# Fitting a minibinder to a bacterial DNA repair methyltransferase

The site on this target, a bacterial methylated-DNA–protein-cysteine S-methyltransferase, poses a mixed chemical problem. Its largely helical surface sets small glycines and alanines among aromatic rings, amides and positive charges. A binder has to cover the nonpolar parts while giving each polar group it buries a partner to replace water.

Target sequence: MLLTVSTLPSPVGPLALACDAEGRLRGVSFGEGLAKVMRREYPDVALVDGETPEAMRVRLDAYFAGDQAALGCIPWSLDGAVAADGFQARVWRGLADIPAGLTISYGEMARRAGEPGAAQAAGVALNRNPIAVVLPCHRVVGADGAMVGFGGGLERKTWLLRHEGALLL

Starting design, an 82-residue minibinder: SRRLEAITESLSDEQFAELERLMDNFFHLYDNPAEFLSERLTDAYDEILAFMRRFGVEEEEFLPRFDSFVRAFLRTRRRRHQ

Folding the sequences together gives this model.
């Protein structure tokens, strides 16, 4: 599989993007490490430098400008990922069901993924989220709304939650 | 699961000490808010998985059972340290 890698500026720093030939997002990282994540899930992947697709740029820019619905318009895929048929992919796909402005706990994410009581397992899966922001792992928080862990750092998580209206202060 | 618990209970003292070191590293990172869900936490999990793979455990079984595995590990450690 061939993925085009590009960088998009954002209020949370540069986003590294990986897009397939069908225009679907396969990866988002907050900087370094995109190649590692893409090779983990797609071991035979070829990565080439290119331009961010215009539709992708427009929708991400709109999201960061306050159009919360724009994320849901971004096509993404986990097809052919190593984890595609298991618990991790159930967690990742379940992220798309959390609306902007809301959060759920790690325990609730584990329950939705079919493994009640597996909060630590859900945390590991969320740390491995191949498509940050668009699959909104920042919307999963500790019990009682505790701000814990995020692969992009707590500052980025806080910013995204405030941006979405889930965190008011 | 019953299988993961049985593996943990069957470890030699040397193997259990190796697992204990890996689990303690994971707990240290997991309990630290700055390290929770960090790349270092994921690496710590991957080392535990690599240890368990030596006993025929695959990730598809291990990850969804990880929280129950942690509880079984802690029970076994208490028994060995009594």

All structures and outcomes here are computed, not measured, so real binding may differ. Each variant is made from and compared with the parent, the best design so far. Changes always refer to binder residues.

## 1. F66K/D67N

The interaction between the target and the F66K/D67N variant is predicted to suffer greatly. In the parent's fifth helix, Phe66 rests against target Gln120, while Asp67 hydrogen-bonds to the backbone of target Ala119, Gln120 and Ala121. These residues begin a helix, where exposed NH groups generally welcome a negative charge. The variant removes both that charge and the ring, but it yields no reliable pose, and neither change can be blamed alone.

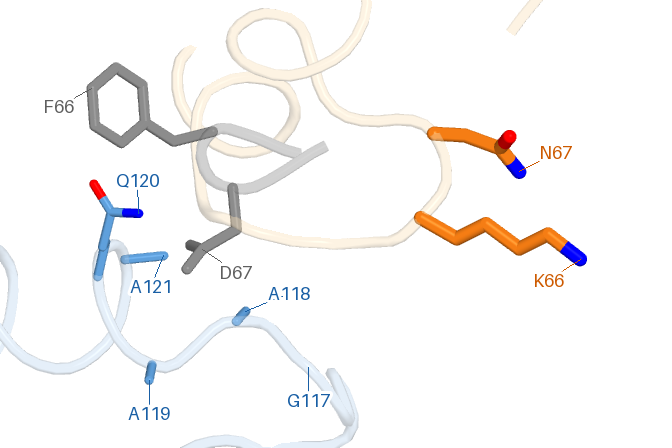
F66K/D67N is laid onto the parent's pose near target Gly117 to Ala121, with old side chains gray, new ones orange and target residues blue. Each close-up shows one of several predicted models, with close polar atoms joined by dashes; the discussion ignores those that don't recur across predictions.

## 2. L37P/P64R

The predicted verdict on L37P/P64R is reduced binding. The backbone of loop residue Leu37 hydrogen-bonds to target Asn127; proline, which has no NH and restricts the backbone, makes no lasting contact. In another loop, Arg64 forms a salt bridge with target Glu115 but gives up Pro64's packing on target Phe87. The new charge pair apparently cannot cover the losses.

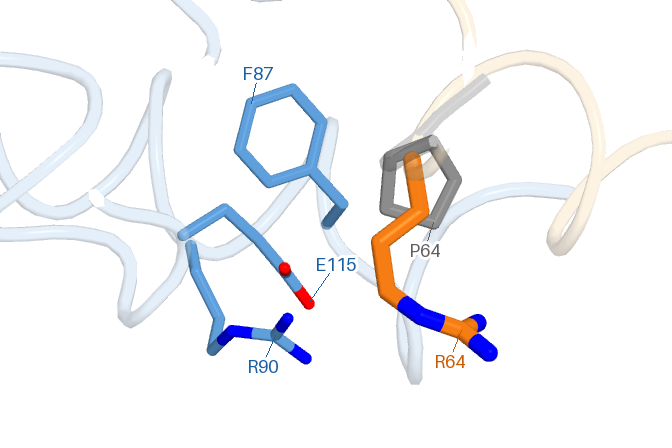
P64R is shown with target Phe87, Arg90 and Glu115.

## 3. Y30W/E39S

Modelling Y30W/E39S suggests much better binding. Tyr30, in the second helix, lies against only target Gln120, whereas Trp30 also reaches target Tyr106, Ala119 and Gly123. Binder Phe26 now meets that glutamine too. Ser39 gives up Glu39's salt bridge with target Lys36. The broader ring, well suited to covering small residues, is the likelier source of the gain, although the changes are not separated. Both are carried forward.

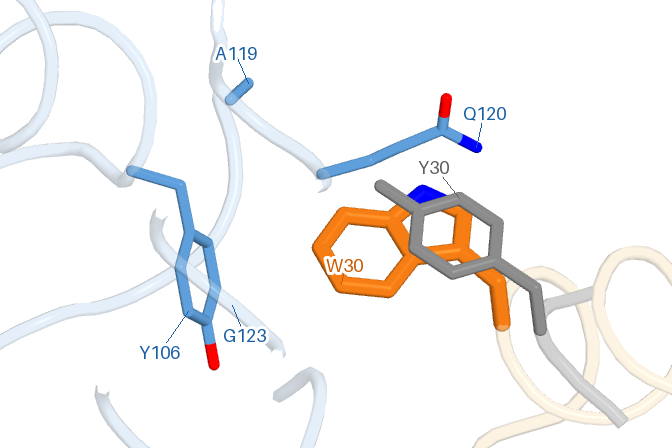
Y30W is shown with target Tyr106, Ala119, Gln120 and Gly123.

## 4. Y45K/L63Y

In a binding test, Y45K/L63Y would be expected to fall far behind the parent. Tyr45, in the third helix, normally lies on target Val124 and Arg128, and Leu63, in the fourth, fits among target Phe87, Gln88, Ala121 and Val124. Lysine could repel the arginine and tyrosine could crowd the leucine's niche, but without a trustworthy pose these remain guesses.

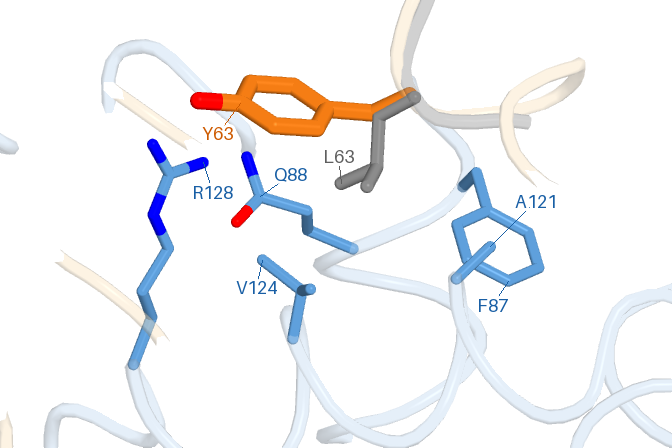
L63Y is laid onto the parent's pose among target Phe87, Gln88, Ala121, Val124 and Arg128.

## 5. F26H/F27M

The modelled interaction is essentially unaffected by F26H/F27M. In the second helix, Phe26 covers target Gln120 and Val124, and Phe27 only grazes the glutamine. Neither replacement holds a contact. The binder shifts and Trp30 loses packing, but binder Phe36 and Leu41 take up target Gln120 and Val124, respectively, which may compensate. The parent stays.

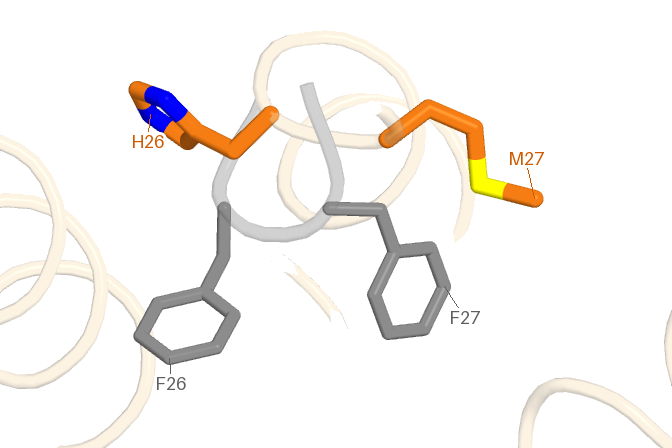
F26H/F27M is shown with the old binder laid onto the new pose and no target residue close enough to draw.

## 6. L41A/E59Q

For L41A/E59Q, the computed verdict is sharply reduced binding. Ala41, in the third helix, loses Leu41's light touch on target Asn127. In the fourth helix, neutral Gln59 merely brushes target Gln88 and Arg128, where Glu59 forms a salt bridge with the arginine. Binder Phe26 and Trp30 also lose contacts. Either the missing charge or the missing bulk could be responsible.

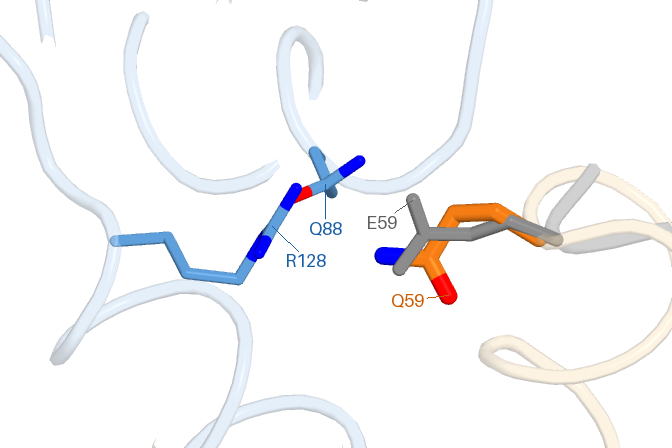
E59Q is shown with target Gln88 and Arg128.

## 7. D67T

The calculation for D67T suggests much poorer binding. Thr67 still hydrogen-bonds to the backbone of target Gln120 and Ala121, but loses the bond to target Ala119 and the packing on target Gly117. New contacts with target Asn127 elsewhere do not make up for it. This single change supports the inference that the start of the target helix prefers a carboxylate to a neutral partner.

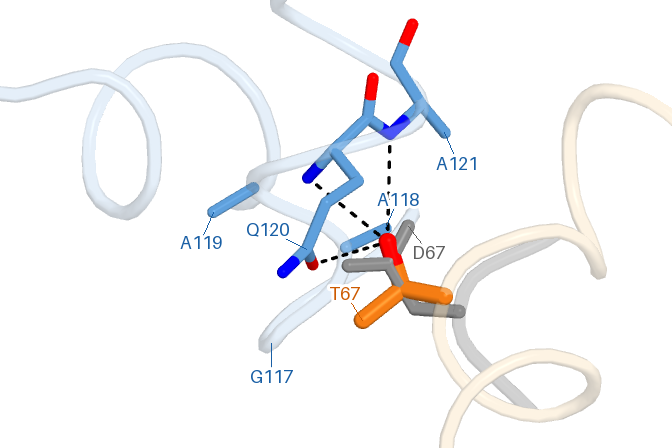
D67T is shown beside target Gly117 to Ala121.

## 8. T42S

Put to the test, T42S is predicted to come out ahead of the parent. Thr42, in the third helix, hardly reaches target Asn127 and Arg128 in this parent. Ser42 packs against both and hydrogen-bonds to the asparagine through side chain and backbone. Binder Leu41 also settles onto target Gly123 and Asn127. Dropping a methyl group while keeping the hydroxyl probably lets the helix sit closer. This variant becomes the parent.

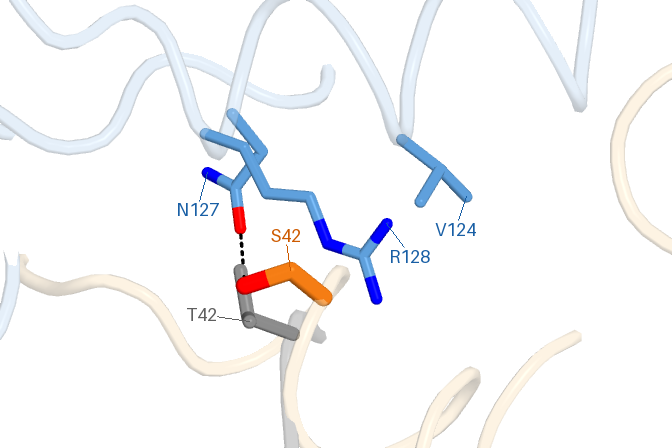
T42S is shown with target Val124, Asn127 and Arg128.

## 9. S42H/F66Y

The interaction is expected to suffer badly with S42H/F66Y. His42 keeps serine's contacts with target Asn127 and Arg128, and Tyr66 stays on target Gln120, as phenylalanine does. Binder Leu41 leaves target Gly123, while binder Phe36 gains target Gly149. Both replacements are larger, but the contacts do little to explain so large a drop.

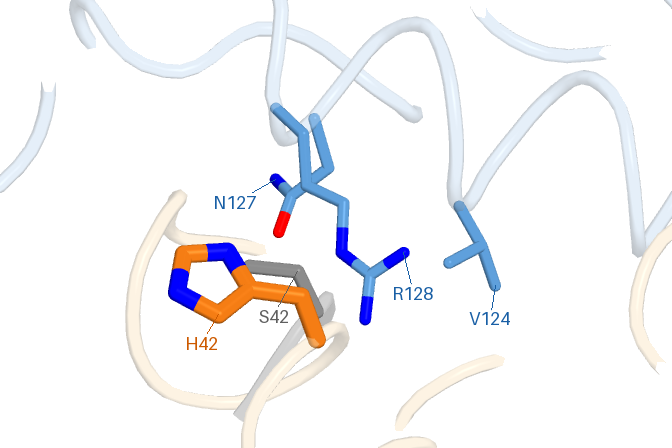
S42H is shown with target Val124, Asn127 and Arg128.

## 10. D46E/L63A

The model's verdict on D46E/L63A is weaker binding. Glu46, in the third helix, preserves Asp46's salt bridge with target Arg128. Ala63, however, only skims target Phe87, Gln88 and Ala121 and no longer reaches target Val124. Binder Phe66 takes up some of that surface, while Phe26 and Trp30 lose contacts. An underfilled niche is the more plausible cause, though it is not isolated.

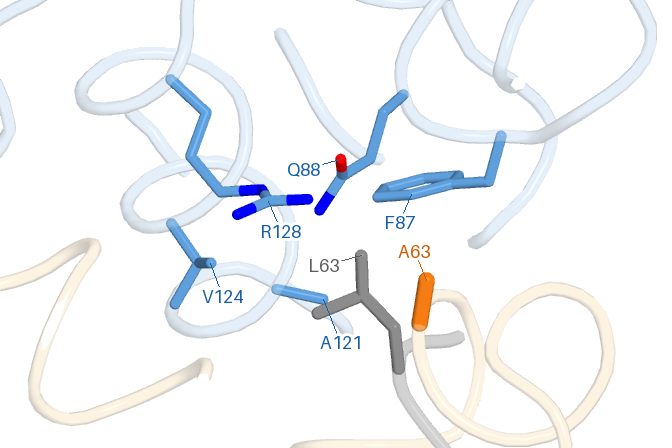
L63A is shown among target Phe87, Gln88, Ala121, Val124 and Arg128.

## 11. F36L/P64R

Predictions for F36L/P64R point to far poorer binding. In the binder's loop, Phe36 is only just in reach of target Gly153 and Leu154, and Leu36 lies against target Val148 and Gly149 instead. Arg64 again adds a salt bridge to target Glu115, which proline simply packs against. These apparent gains leave the result unexplained, though both variants containing Arg64 fare worse than their parents.

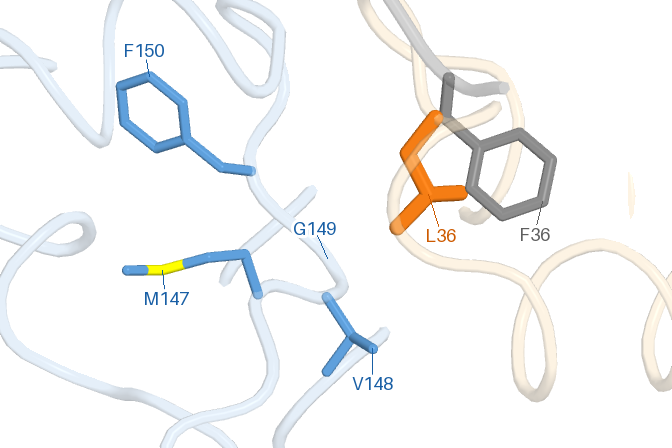
F36L is shown beside target Met147 to Phe150.

## 12. L41M

If tested, L41M should land far behind the parent, according to the model. Leu41 packs against target Gly123 and Asn127, with a backbone hydrogen bond to the latter. Met41 keeps none of this, the binder shifts, and its Phe26 and Trp30 lose contacts. Methionine is also nonpolar, so shape probably matters: a flexible, unbranched chain may seat poorly here.

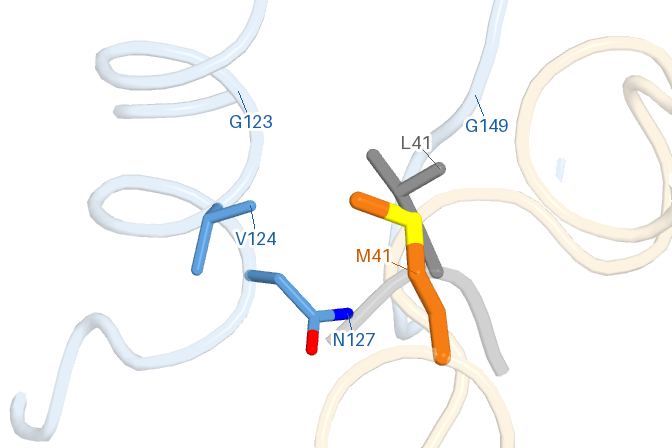
L41M is shown with target Gly123, Val124, Asn127 and Gly149.

## 13. F36L/L41F

The F36L/L41F variant leaves the predicted interaction about where it is. Phe41 retains leucine's packing on target Gly123 and Asn127 and adds target Val124, but lacks the backbone hydrogen bond. Leu36, replacing a loosely engaged ring, bonds to target Asn127 through its backbone and meets target Tyr106. Binder Ser42 loses packing. Gains and losses seem to balance, so a ring at 41 is tolerated, at least alongside Leu36. The parent is retained.

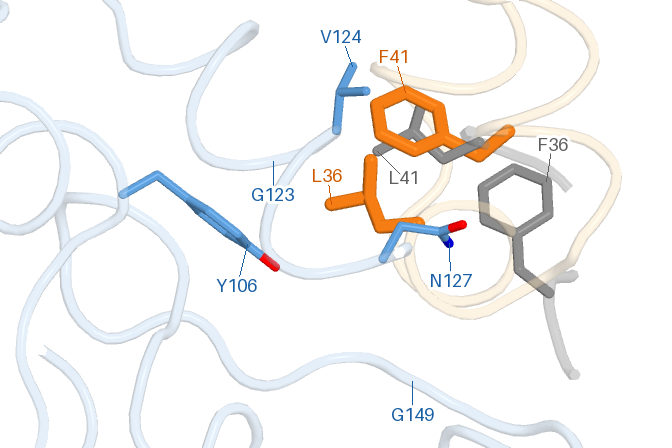
F36L/L41F is shown with target Tyr106, Gly123, Val124, Asn127 and Gly149.

## 14. W30F/V70Y

The predicted verdict on W30F/V70Y is greatly reduced binding. Trp30 spans target Tyr106, Ala119, Gln120 and Val148 in this parent, whereas the smaller phenylalanine reaches only target Gln120 and Gly123. Tyr70, like the valine it replaces, scarcely meets target Gln120. Binder Phe26 and Leu41 lose packing too. The result fits a need for tryptophan's breadth, although Tyr70 may contribute.

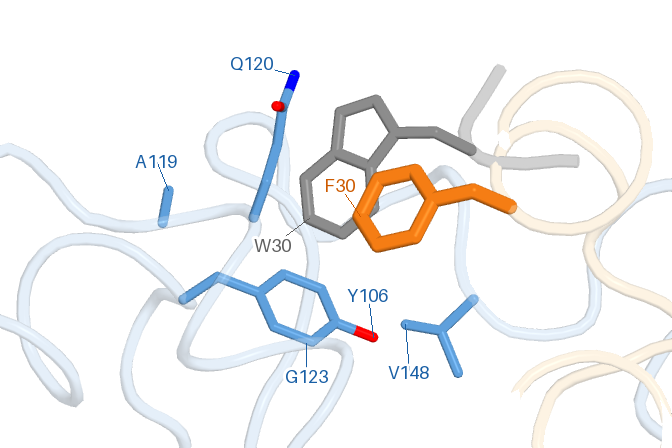
W30F is shown with target Tyr106, Ala119, Gln120, Gly123 and Val148.

## 15. L41A/F66Y

Modelling L41A/F66Y suggests much weaker binding. Ala41 loses leucine's hold on target Gly123 and keeps only a faint contact with target Asn127. The ring at 66 moves from target Gln120 to Val124 as the binder shifts, and binder Phe26 and Trp30 lose packing. This resembles L41M, suggesting that position 41 helps set the pose, but Tyr66 also appears in an earlier unfavorable pair.

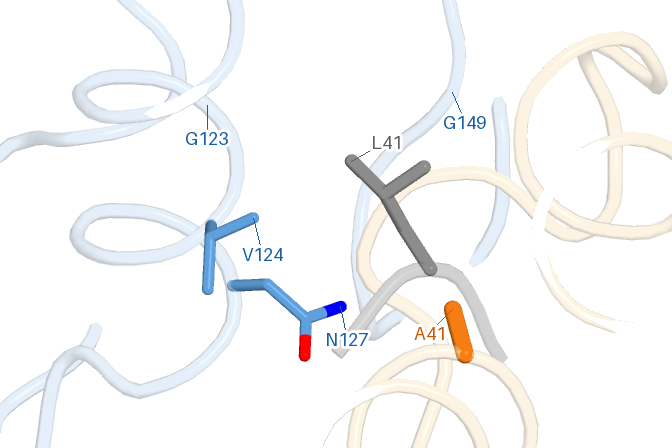
L41A is shown with target Gly123, Val124, Asn127 and Gly149.

## 16. L37F/E59D

In a test, L37F/E59D would be expected to finish ahead of the parent. Leu37 now only brushes target Gly152 and Gly153. Phe37 nestles among the target's Phe30, Ala132, Cys137, Arg156, Lys157 and Leu160, where nonpolar groups and the hydrocarbon stems of basic side chains suit a ring. Asp59 keeps glutamate's salt bridge with target Arg128. The new packing probably drives the gain, though the changes come together. Both are carried forward.

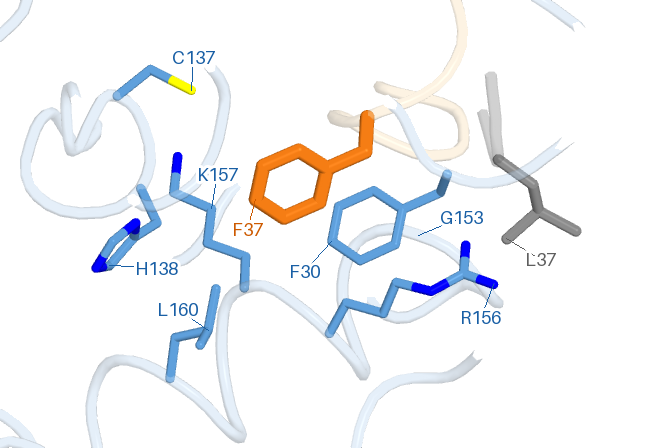
L37F is shown with the old binder laid onto the new pose, near target Phe30, Cys137, Arg156, Lys157 and Leu160.

## 17. W30Y/F36G

The computed interaction suffers with W30Y/F36G. Tyr30 keeps target Gln120 but loses tryptophan's reach to target Tyr106 and Ala119. Gly36 gives up the packing that Phe36 now makes on target Cys137 and Lys157, and binder Phe37 loses target Ala132 and Leu160. A smaller ring and a more flexible loop could each contribute.

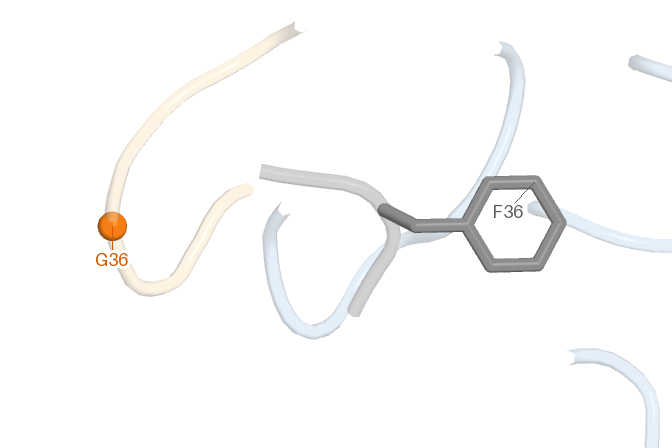
F36G is shown with the old binder laid onto the new pose and no target residue close enough to draw.

## 18. F36W/S42N

For F36W/S42N, the predicted verdict is severely reduced binding. Trp36 leaves phenylalanine's place on target Cys137 and Lys157 for target Tyr106 and Gly142. Asn42 hydrogen-bonds to the backbone of target Asn127 but loses serine's packing on target Arg128. The binder shifts, and its Phe37 loses the target's Phe30 and Ala132. Extra bulk at either position may unseat it.

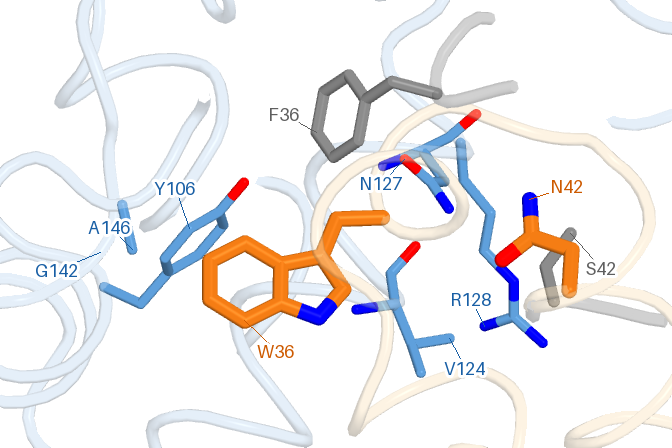
F36W/S42N is shown with the old binder laid onto the new pose, near target Tyr106, Val124, Asn127, Arg128 and Gly142.

## What this target wants from a binder

The best design is variant 16, which carries Y30W/L37F/E39S/T42S/E59D. It has a confidently modelled interface and is predicted to bind far better than the starting design.

Final sequence: SRRLEAITESLSDEQFAELERLMDNFFHLWDNPAEFFSSRLSDAYDEILAFMRRFGVEDEEFLPRFDSFVRAFLRTRRRRHQ

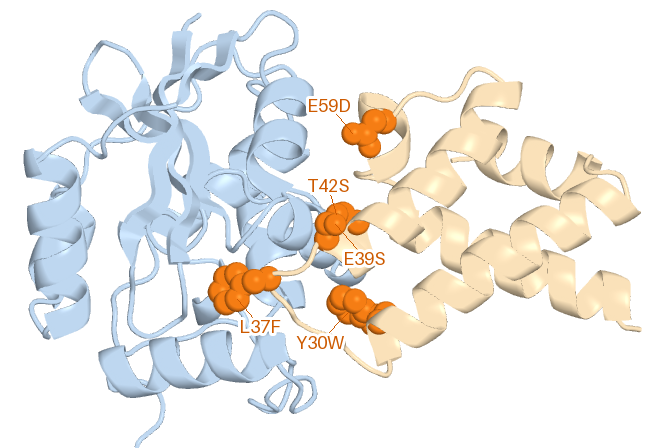
The final complex shows the target in pale blue, the binder in pale orange and the side chains that differ from the start as orange spheres.

The predictions favor well-fitted nonpolar groups: Trp30 across target Tyr106, Ala119 and Gln120, Phe37 in the patch around target Cys137 with Phe36 beside it, and Leu63 between target Phe87 and Val124. Binder Tyr45 and Phe66 add packing on target Val124 and Gln120, respectively. Position 41 suits leucine, or possibly phenylalanine, against target Gly123 and Asn127.

Among polar groups, they favor Asp67 at the start of the target helix, a small Ser42 against target Asn127, and acids at 46 and 59 facing target Arg128.

They argue against neutralizing 59 or 67, shrinking 30 or 63, enlarging 42, and placing alanine or methionine at 41. Variants with proline at 37, arginine at 64 or tyrosine at 66 also fare poorly. Only T42S, D67T and L41M are tried alone, so the other preferences are less certain.